A tyrosine on a β-strand, set among leucine and valine residues with helices nearby, marked the site examined here on a cytidyltransferase-like domain-containing protein. Its partner was a minibinder of 66 residues.

Target sequence: MGQIVYTGGTFDLIHSGHVRFLQACRKIAGHDGTVVVSLNTDEFISAYKGKPPVMSFGERKEVLQALRCVDRVVANVGGADSKPAILDVMPDFVVIGSDWAIRDYYAQMQFTQAWLDDLEITLLYVPYTEGISTTDLKKRIVTSQVKLD

Starting binder: MRARIIRLDDDDAVLIIVRDDDGRIILAILLDADRSSEVPIETNDRRLAVEYRNDGGDPSVTVREL

Here is the predicted structure of the unmutated complex.
Amino acid sequence: MGQIVYTGGTFDLIHSGHVRFLQACRKIAGHDGTVVVSLNTDEFISAYKGKPPVMSFGERKEVLQALRCVDRVVANVGGADSKPAILDVMPDFVVIGSDWAIRDYYAQMQFTQAWLDDLEITLLYVPYTEGISTTDLKKRIVTSQVKLD
Amino acid sequence: MRARIIRLDDDDAVLIIVRDDDGRIILAILLDADRSSEVPIETNDRRLAVEYRNDGGDPSVTVREL
Repeated sequence: MGQIVYTGGTFDLIHSGHVRFLQACRKIAGHDGTVVVSLNTDEFISAYKGKPPVMSFGERKEVLQALRCVDRVVANVGGADSKPAILDVMPDFVVIGSDWAIRDYYAQMQFTQAWLDDLEITLLYVPYTEGISTTDLKKRIVTSQVKLD
Repeated sequence: MRARIIRLDDDDAVLIIVRDDDGRIILAILLDADRSSEVPIETNDRRLAVEYRNDGGDPSVTVREL
């Protein structure tokens, strides 16, 4: 059996940065492995961001399922508590992105290293180090407008 | 702590595995194989910096506590 890779997220307005992140998940899982996305619900996103996502859960799920690097999309039923969704999948790896790397990820996802160790799950960090981000896109828009003058 | 570099299939990515003295994996990071980088990360009650160097010589990794 190949490796099972789990990642949780919102994936609103999917862009090439998201795709590169999910392709990294595919590399970790290998050709015979499984990439599972635990997709945040509209209700959870609204609660912690104070506003709904631009794309509905169904729209975000449909786009994710079309990606070659994603095998399964499941609903994050635990909200801020990631343990129920992780237990439902029982992955070999839980993969997190760079926007969590400088924060207390364990507190935010409500699990501990000991809990992961007991389940033989490895937490794997994938930094978003490429030049594709909301900030970079905003800079490109501003730069393009200046060039026209 | 000990860190090891594992190259992945197409050589554009490296997996860095950090183990404690008991051999337990305490951190795993996927990085761009072709670029040096330094990533600060919090794991358990420690703050670490993982530095990957690939400046044209043999690649190396250093883990230090912040």

All structures, and all verdicts on whether binding rose, fell or held, came from computation rather than experiment. Each mutant was compared with the reference, the best design up to that point. The first reference was the starting binder, which could not be placed reliably on the target.

The mutation p.Asp9Glu lengthened an acidic loop residue of the binder that had no assignable contacts. The predicted grip on the target neither tightened nor loosened appreciably. The placement remained uncertain, and the reference was unchanged.

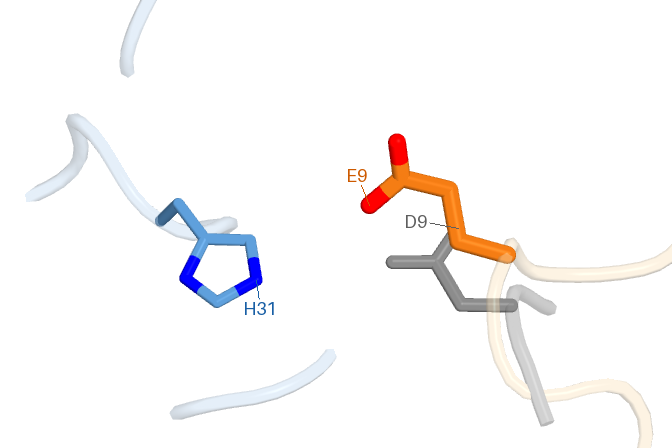
Binder mutation p.Asp9Glu beside target His31, with the old side chain in gray, the new one in orange and the target in blue. Dashes in these pictures mark polar contacts in a single prediction; only those that persist from model to model count as bonds in the text.

On the binder's third strand, p.Ile29Phe put an aromatic ring in place of a branched side chain, again with no known partners. It rendered the binder less potent in predicted binding. Neither version had a dependable position on the target, so contacts offered no explanation.

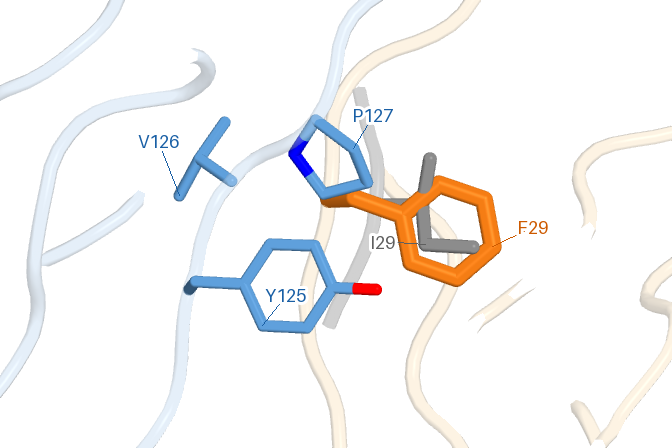
Mutation p.Ile29Phe with target Tyr125, Val126 and Pro127, the old binder superimposed on the new pose.

One residue along, p.Leu30Tyr replaced a leucine whose contacts were likewise undefined. The modelled interface bound far better, and this mutant became the reference. Binder Tyr30 lay against Ala24, Lys27 and Ile28 of a target helix and Val126 of the target strand, while its backbone hydrogen-bonded to that of target Tyr125. The broad ring probably anchored the paired strands by covering the largely nonpolar surface between helix and strand.

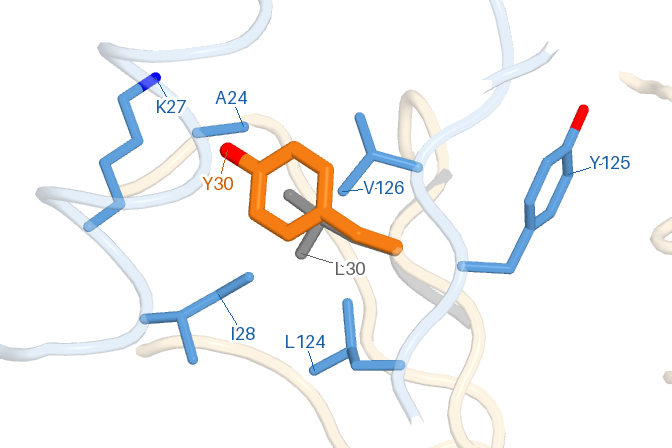
Mutation p.Leu30Tyr among target Ala24, Lys27, Ile28 and Leu124 to Val126.

On the fourth strand, p.Thr43Asp introduced a charge where threonine had grazed target Tyr106. The binder was expected to bind less tightly. The aspartate found no lasting partner, and may have been costly to hold near the interface without one.

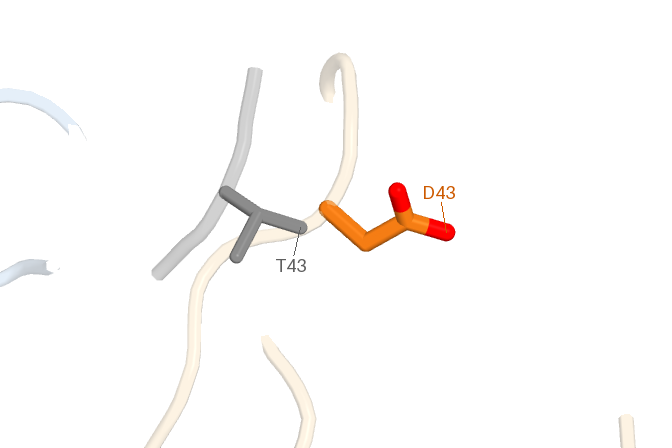
Mutation p.Thr43Asp, the old binder superimposed on the new pose, with no target residue near enough to draw.

The mutation p.Tyr30Phe removed only the hydroxyl from the ring that met target Ala24, Lys27, Ile28 and Val126. The computed complex seemed far more loosely bound, and the binder lost its defined position. An aromatic ring alone was apparently insufficient. No hydrogen bond had been identified for the hydroxyl, however, so its role remained unexplained.

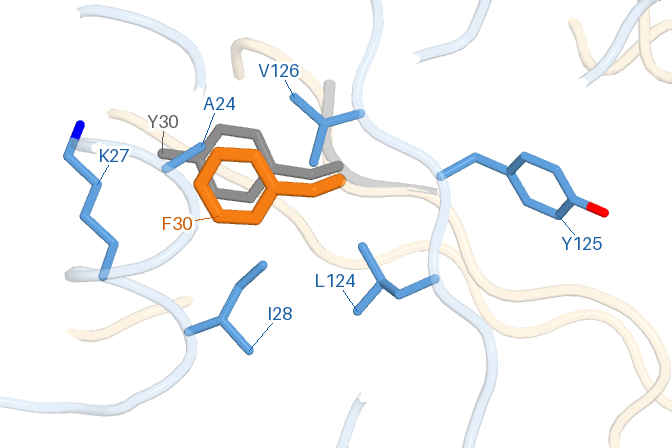
Mutation p.Tyr30Phe among target Ala24, Lys27, Ile28 and Leu124 to Val126.

The mutation p.Ile41Leu moved the branch point of a fourth-strand side chain that brushed target Ala101 and Tyr105. Engineered into the reference, it loosened predicted binding. Leucine kept no steady contact, suggesting that shape mattered here even when size and hydrophobicity were conserved.

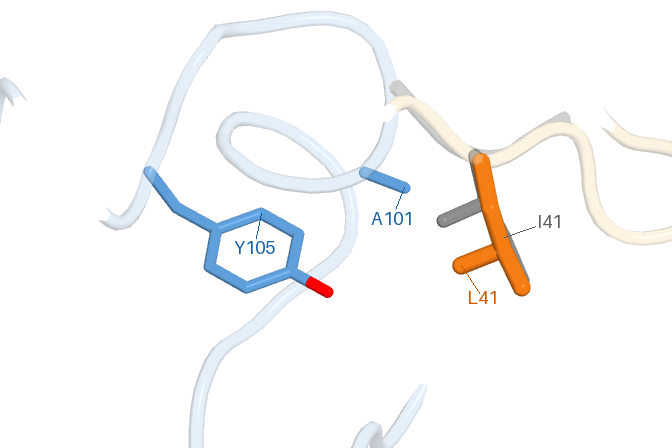
Mutation p.Ile41Leu near target Ala101 and Tyr105.

The mutation p.Ala28Glu altered a third-strand residue that rested on target Leu124 and shared backbone hydrogen bonds with target Leu123 and Tyr125. The predicted grip loosened greatly, and no reliable arrangement remained. A long, charged side chain probably could not be accommodated against a leucine where the two backbones ran so close together.

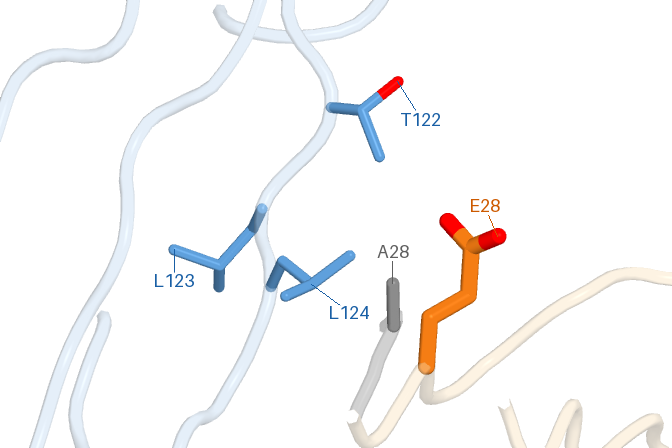
Mutation p.Ala28Glu beside target Thr122, Leu123 and Leu124.

The mutation p.Glu42Ala shortened a fourth-strand residue that leaned on target Ile102 and Arg103. It left the binder about as potent in modelled binding. Binder Ala42 made a backbone hydrogen bond with target Trp100, which binder Ile41 now also touched, but binder Leu27 parted from target Leu123. Gains and losses may have cancelled, and the mutation was not kept.

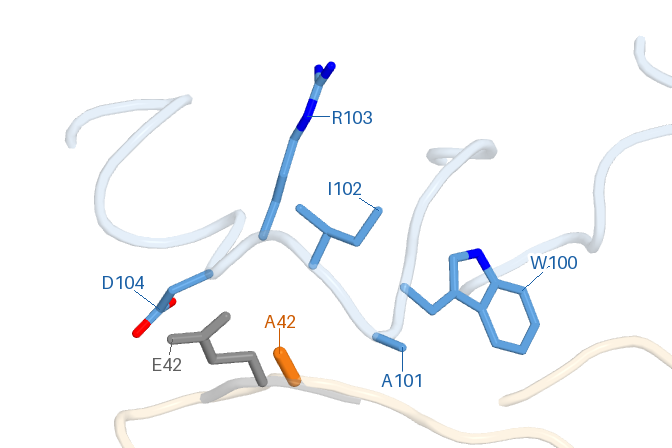
Mutation p.Glu42Ala alongside target Trp100 to Asp104.

On the third strand, p.Ile26Ser substituted a small polar residue for one in slight contact with target Tyr106, Gln113 and Leu123. The interface was predicted to bind worse. Although Ser26 formed a backbone hydrogen bond to target Gln113, binder Leu31 lost its packing against target Pro127. The new bond apparently did not repay the loss of nonpolar contact.

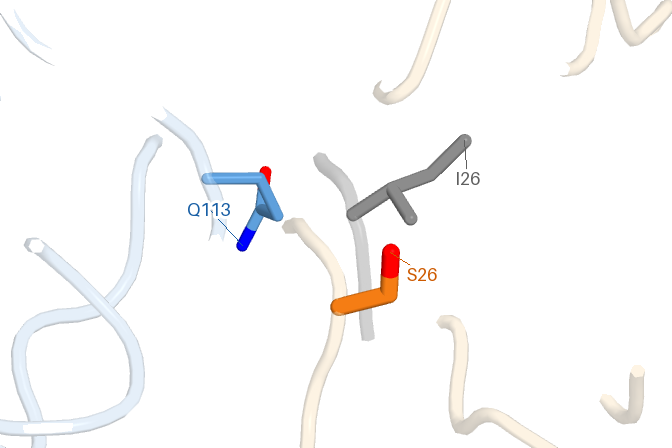
Mutation p.Ile26Ser near target Gln113.

The mutant p.Asp9Glu + p.Leu27Phe + p.Glu42Ile changed a loop and two strands. In the reference, binder Asp9 had no steady partner, Leu27 touched target Leu123, and Glu42 touched target Ile102 and Arg103. The binder was expected to bind more tightly, and all three mutations entered the reference.

Binder Glu9 remained free, while Phe27 settled against target Tyr125. Binder Ile42 lay along target Ala101 to Asp104 and shared a backbone hydrogen bond with target Trp100. Target Tyr125 also gained packing from binder Ile41 and a hydrogen bond from binder Thr43, and binder Asn44 made a backbone hydrogen bond to target Asp104. In exchange, binder Val39 left target Tyr125, and binder Arg24 lost its salt bridge to target Asp117. Better enclosure of the target tyrosine plausibly helped, but no single mutation could be credited.

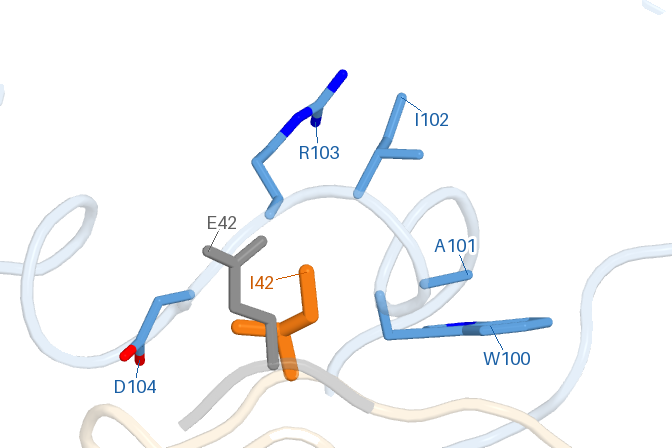
Mutation p.Glu42Ile alongside target Trp100 to Asp104.

The mutant p.Phe27Leu + p.Ala28Val + p.Tyr30Ile altered three third-strand residues that together engaged target Leu123 to Val126 and the helix bearing target Ile28. The modelled complex seemed far more loosely bound, with no trustworthy placement. Loss of the binder's tyrosine might have sufficed, given the phenylalanine result at that position, but the three effects were not separable.

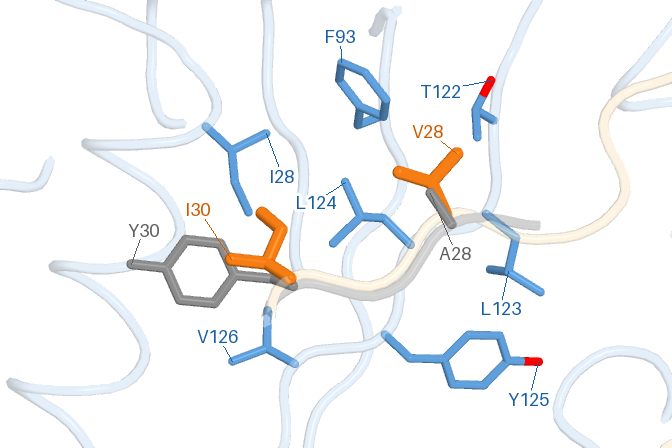
Mutations p.Ala28Val + p.Tyr30Ile, superimposed on the earlier pose, with target Ile28, Phe93 and Thr122 to Val126.

The mutation p.Asp10Ser removed a charge from a loop position that had no persistent target contact. It tightened predicted binding and was carried into the reference. Ser10 nestled against target Lys27, and neighbouring binder Glu9 now touched target His31 and hydrogen-bonded to its backbone. Binder Arg24 also regained contact with target Asp117. A small neutral residue may have let this acidic loop settle closer to the target.

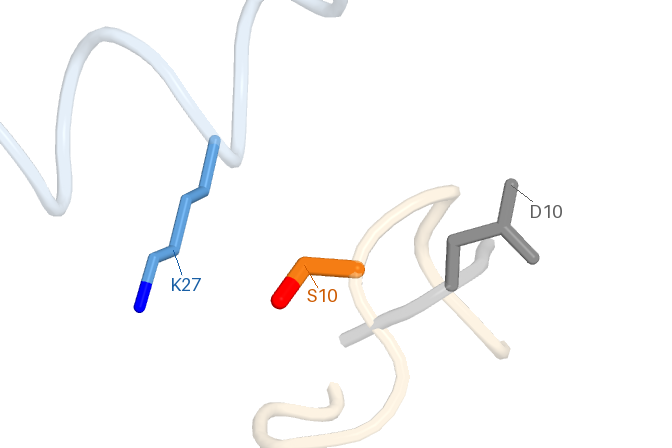
Mutation p.Asp10Ser beside target Lys27.

The mutation p.Ile42Val trimmed one carbon from a residue that, in the new reference, touched target Ile102 and shared a backbone hydrogen bond with target Ala101. The computed grip loosened sharply, and the binder could no longer be positioned with confidence. Lost packing was a possible cause, but alanine had been tolerated here in an earlier background, so size alone did not explain the result.

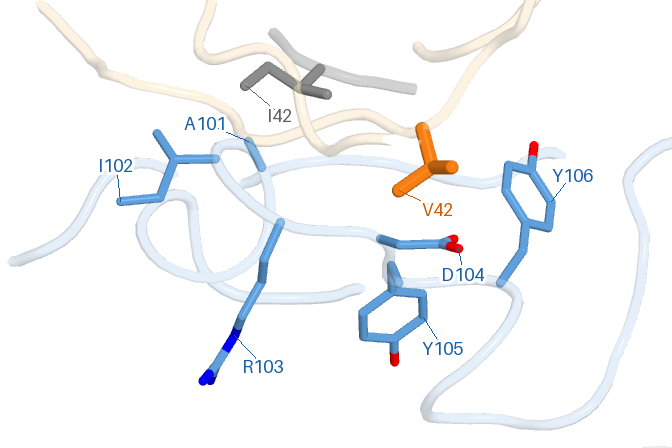
Mutation p.Ile42Val, superimposed on the earlier pose, with target Ala101 to Tyr106.

In p.Ile16Val + p.Thr43Asp + p.Asp45Gly, the threonine had skimmed target Tyr106 and Tyr125, whereas the second-strand isoleucine and the loop aspartate had no stable partners. The combination rendered the binder neither clearly more nor less potent in predicted binding, and was not retained. Binder Asp43 touched and hydrogen-bonded to target Tyr125, Gly45 made a backbone hydrogen bond to target Asp104, and binder Ile41 reached target Trp100. Having a partner may have made Asp43 more tolerable than before, although the added contacts brought no net gain.

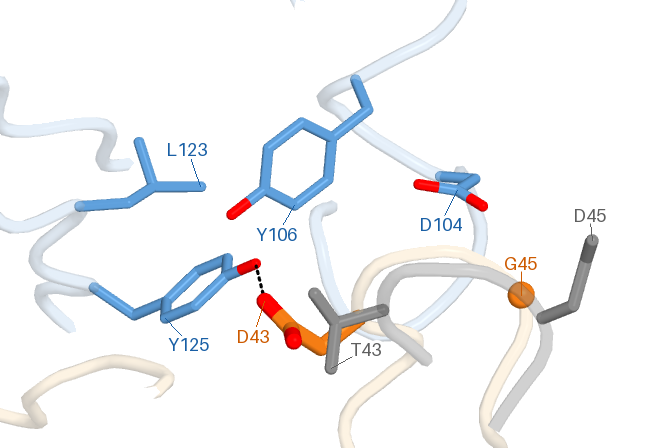
Mutations p.Thr43Asp + p.Asp45Gly with target Asp104, Tyr106, Leu123 and Tyr125.

On the third strand, p.Leu31Arg placed a positive charge where leucine had lightly touched target Pro127. The modelled interface bound worse. Arginine made the same marginal contact, and binder Leu8 and Pro40 reached target Lys27 and Ile102, respectively, but binder Glu9 stopped packing against target His31. A small, unfavorable shift of the binder may have been responsible.

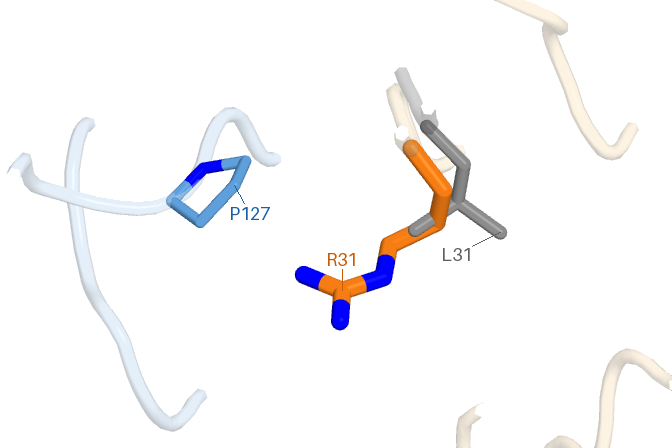
Mutation p.Leu31Arg near target Pro127.

The mutant p.Ile25Thr + p.Tyr30Met + p.Leu31Lys replaced a loop isoleucine at the fringe of target Gln113, Asp117 and Thr122, the tyrosine against the target helix, and the leucine near target Pro127. The binder was expected to bind much less tightly.

Binder Thr25 stayed peripheral, and Lys31 had no steady contact. Binder Met30 kept the backbone bond to target Tyr125 and touched target Ala24, Ile28 and Val126, but missed target Lys27. Binder Glu9 again lost its packing with target His31, while binder Ile26 and Pro40 gained contacts with target Gln113 and Ile102. Methionine was probably an incomplete substitute for the ring, though a positive charge at binder position 31 may also have contributed.

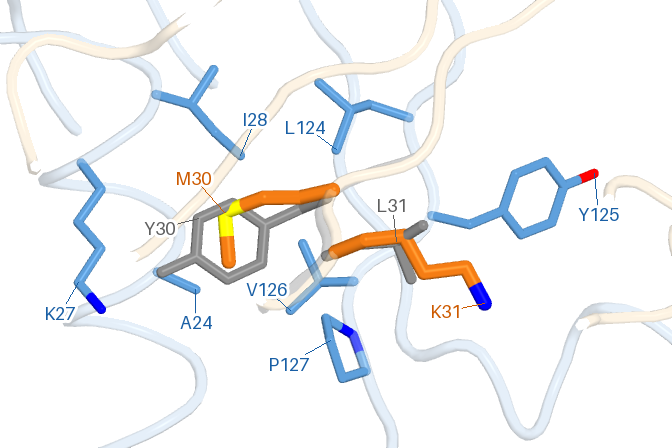
Mutations p.Tyr30Met + p.Leu31Lys with target Ala24, Lys27, Ile28 and Leu124 to Pro127.

The mutant p.Leu8Ile + p.Arg24Trp + p.Ile25Glu changed three loop residues of the binder. Leu8 had grazed target Lys27 and Ile28, Arg24 had formed a salt bridge with target Asp117, and Ile25 had bordered target Gln113, Asp117 and Thr122. The predicted complex seemed far more loosely bound, and its arrangement became uncertain. Removing a positive charge and adding a negative one near target Asp117 may have turned attraction into repulsion, but none of these mutations was tested alone.

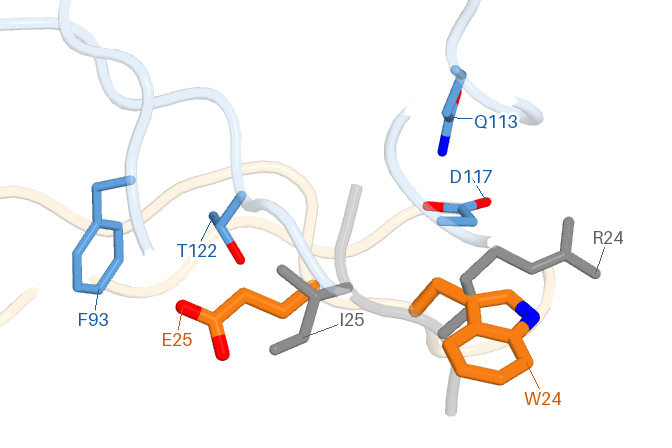
Mutations p.Arg24Trp + p.Ile25Glu, superimposed on the earlier pose, with target Phe93, Gln113, Asp117 and Thr122.

The best design overall was therefore p.Asp9Glu + p.Asp10Ser + p.Leu27Phe + p.Leu30Tyr + p.Glu42Ile. It was predicted to bind far better than the starting binder, through a confidently modelled interface.

Final binder: MRARIIRLESDDAVLIIVRDDDGRIIFAIYLDADRSSEVPIITNDRRLAVEYRNDGGDPSVTVREL

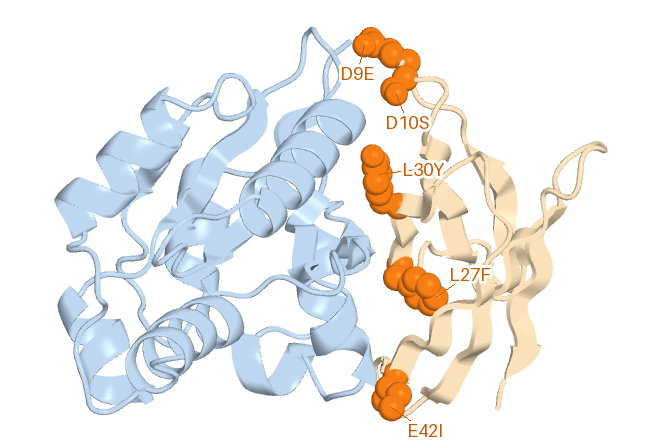
The final complex, with the target in pale blue, the binder in pale orange and side chains that differ from the start as orange spheres.

The predictions favored a binder that paired its third strand with target Leu123 to Tyr125 through the backbone at binder positions 28 and 30. A small alanine suited position 28, against target Leu124. Position 30 called for tyrosine, spanning the target helix and Val126, and neither leucine nor phenylalanine could stand in. Hydrophobic side chains surrounded this core: binder Phe27 and Ile41 on target Tyr125, binder Ile42 on target Ile102, and binder Leu15 on target Phe93 and Leu124.

At the rim, the favored design was polar. Binder Ser10 and Asp12 met target Lys27, binder Glu9 reached target Gly30 and His31, binder Arg24 paired with target Asp117, and binder Asn44 touched target Tyr106 and hydrogen-bonded to target Gln113. Of these, only the serine was shown by a single mutation to improve predicted binding.

The predictions argued against glutamate at binder position 28, arginine at 31, serine at 26 and an unpartnered aspartate at 43. They also discouraged seemingly conservative exchanges within the interface, particularly leucine for binder Ile41, valine for Ile42 and phenylalanine for Tyr30.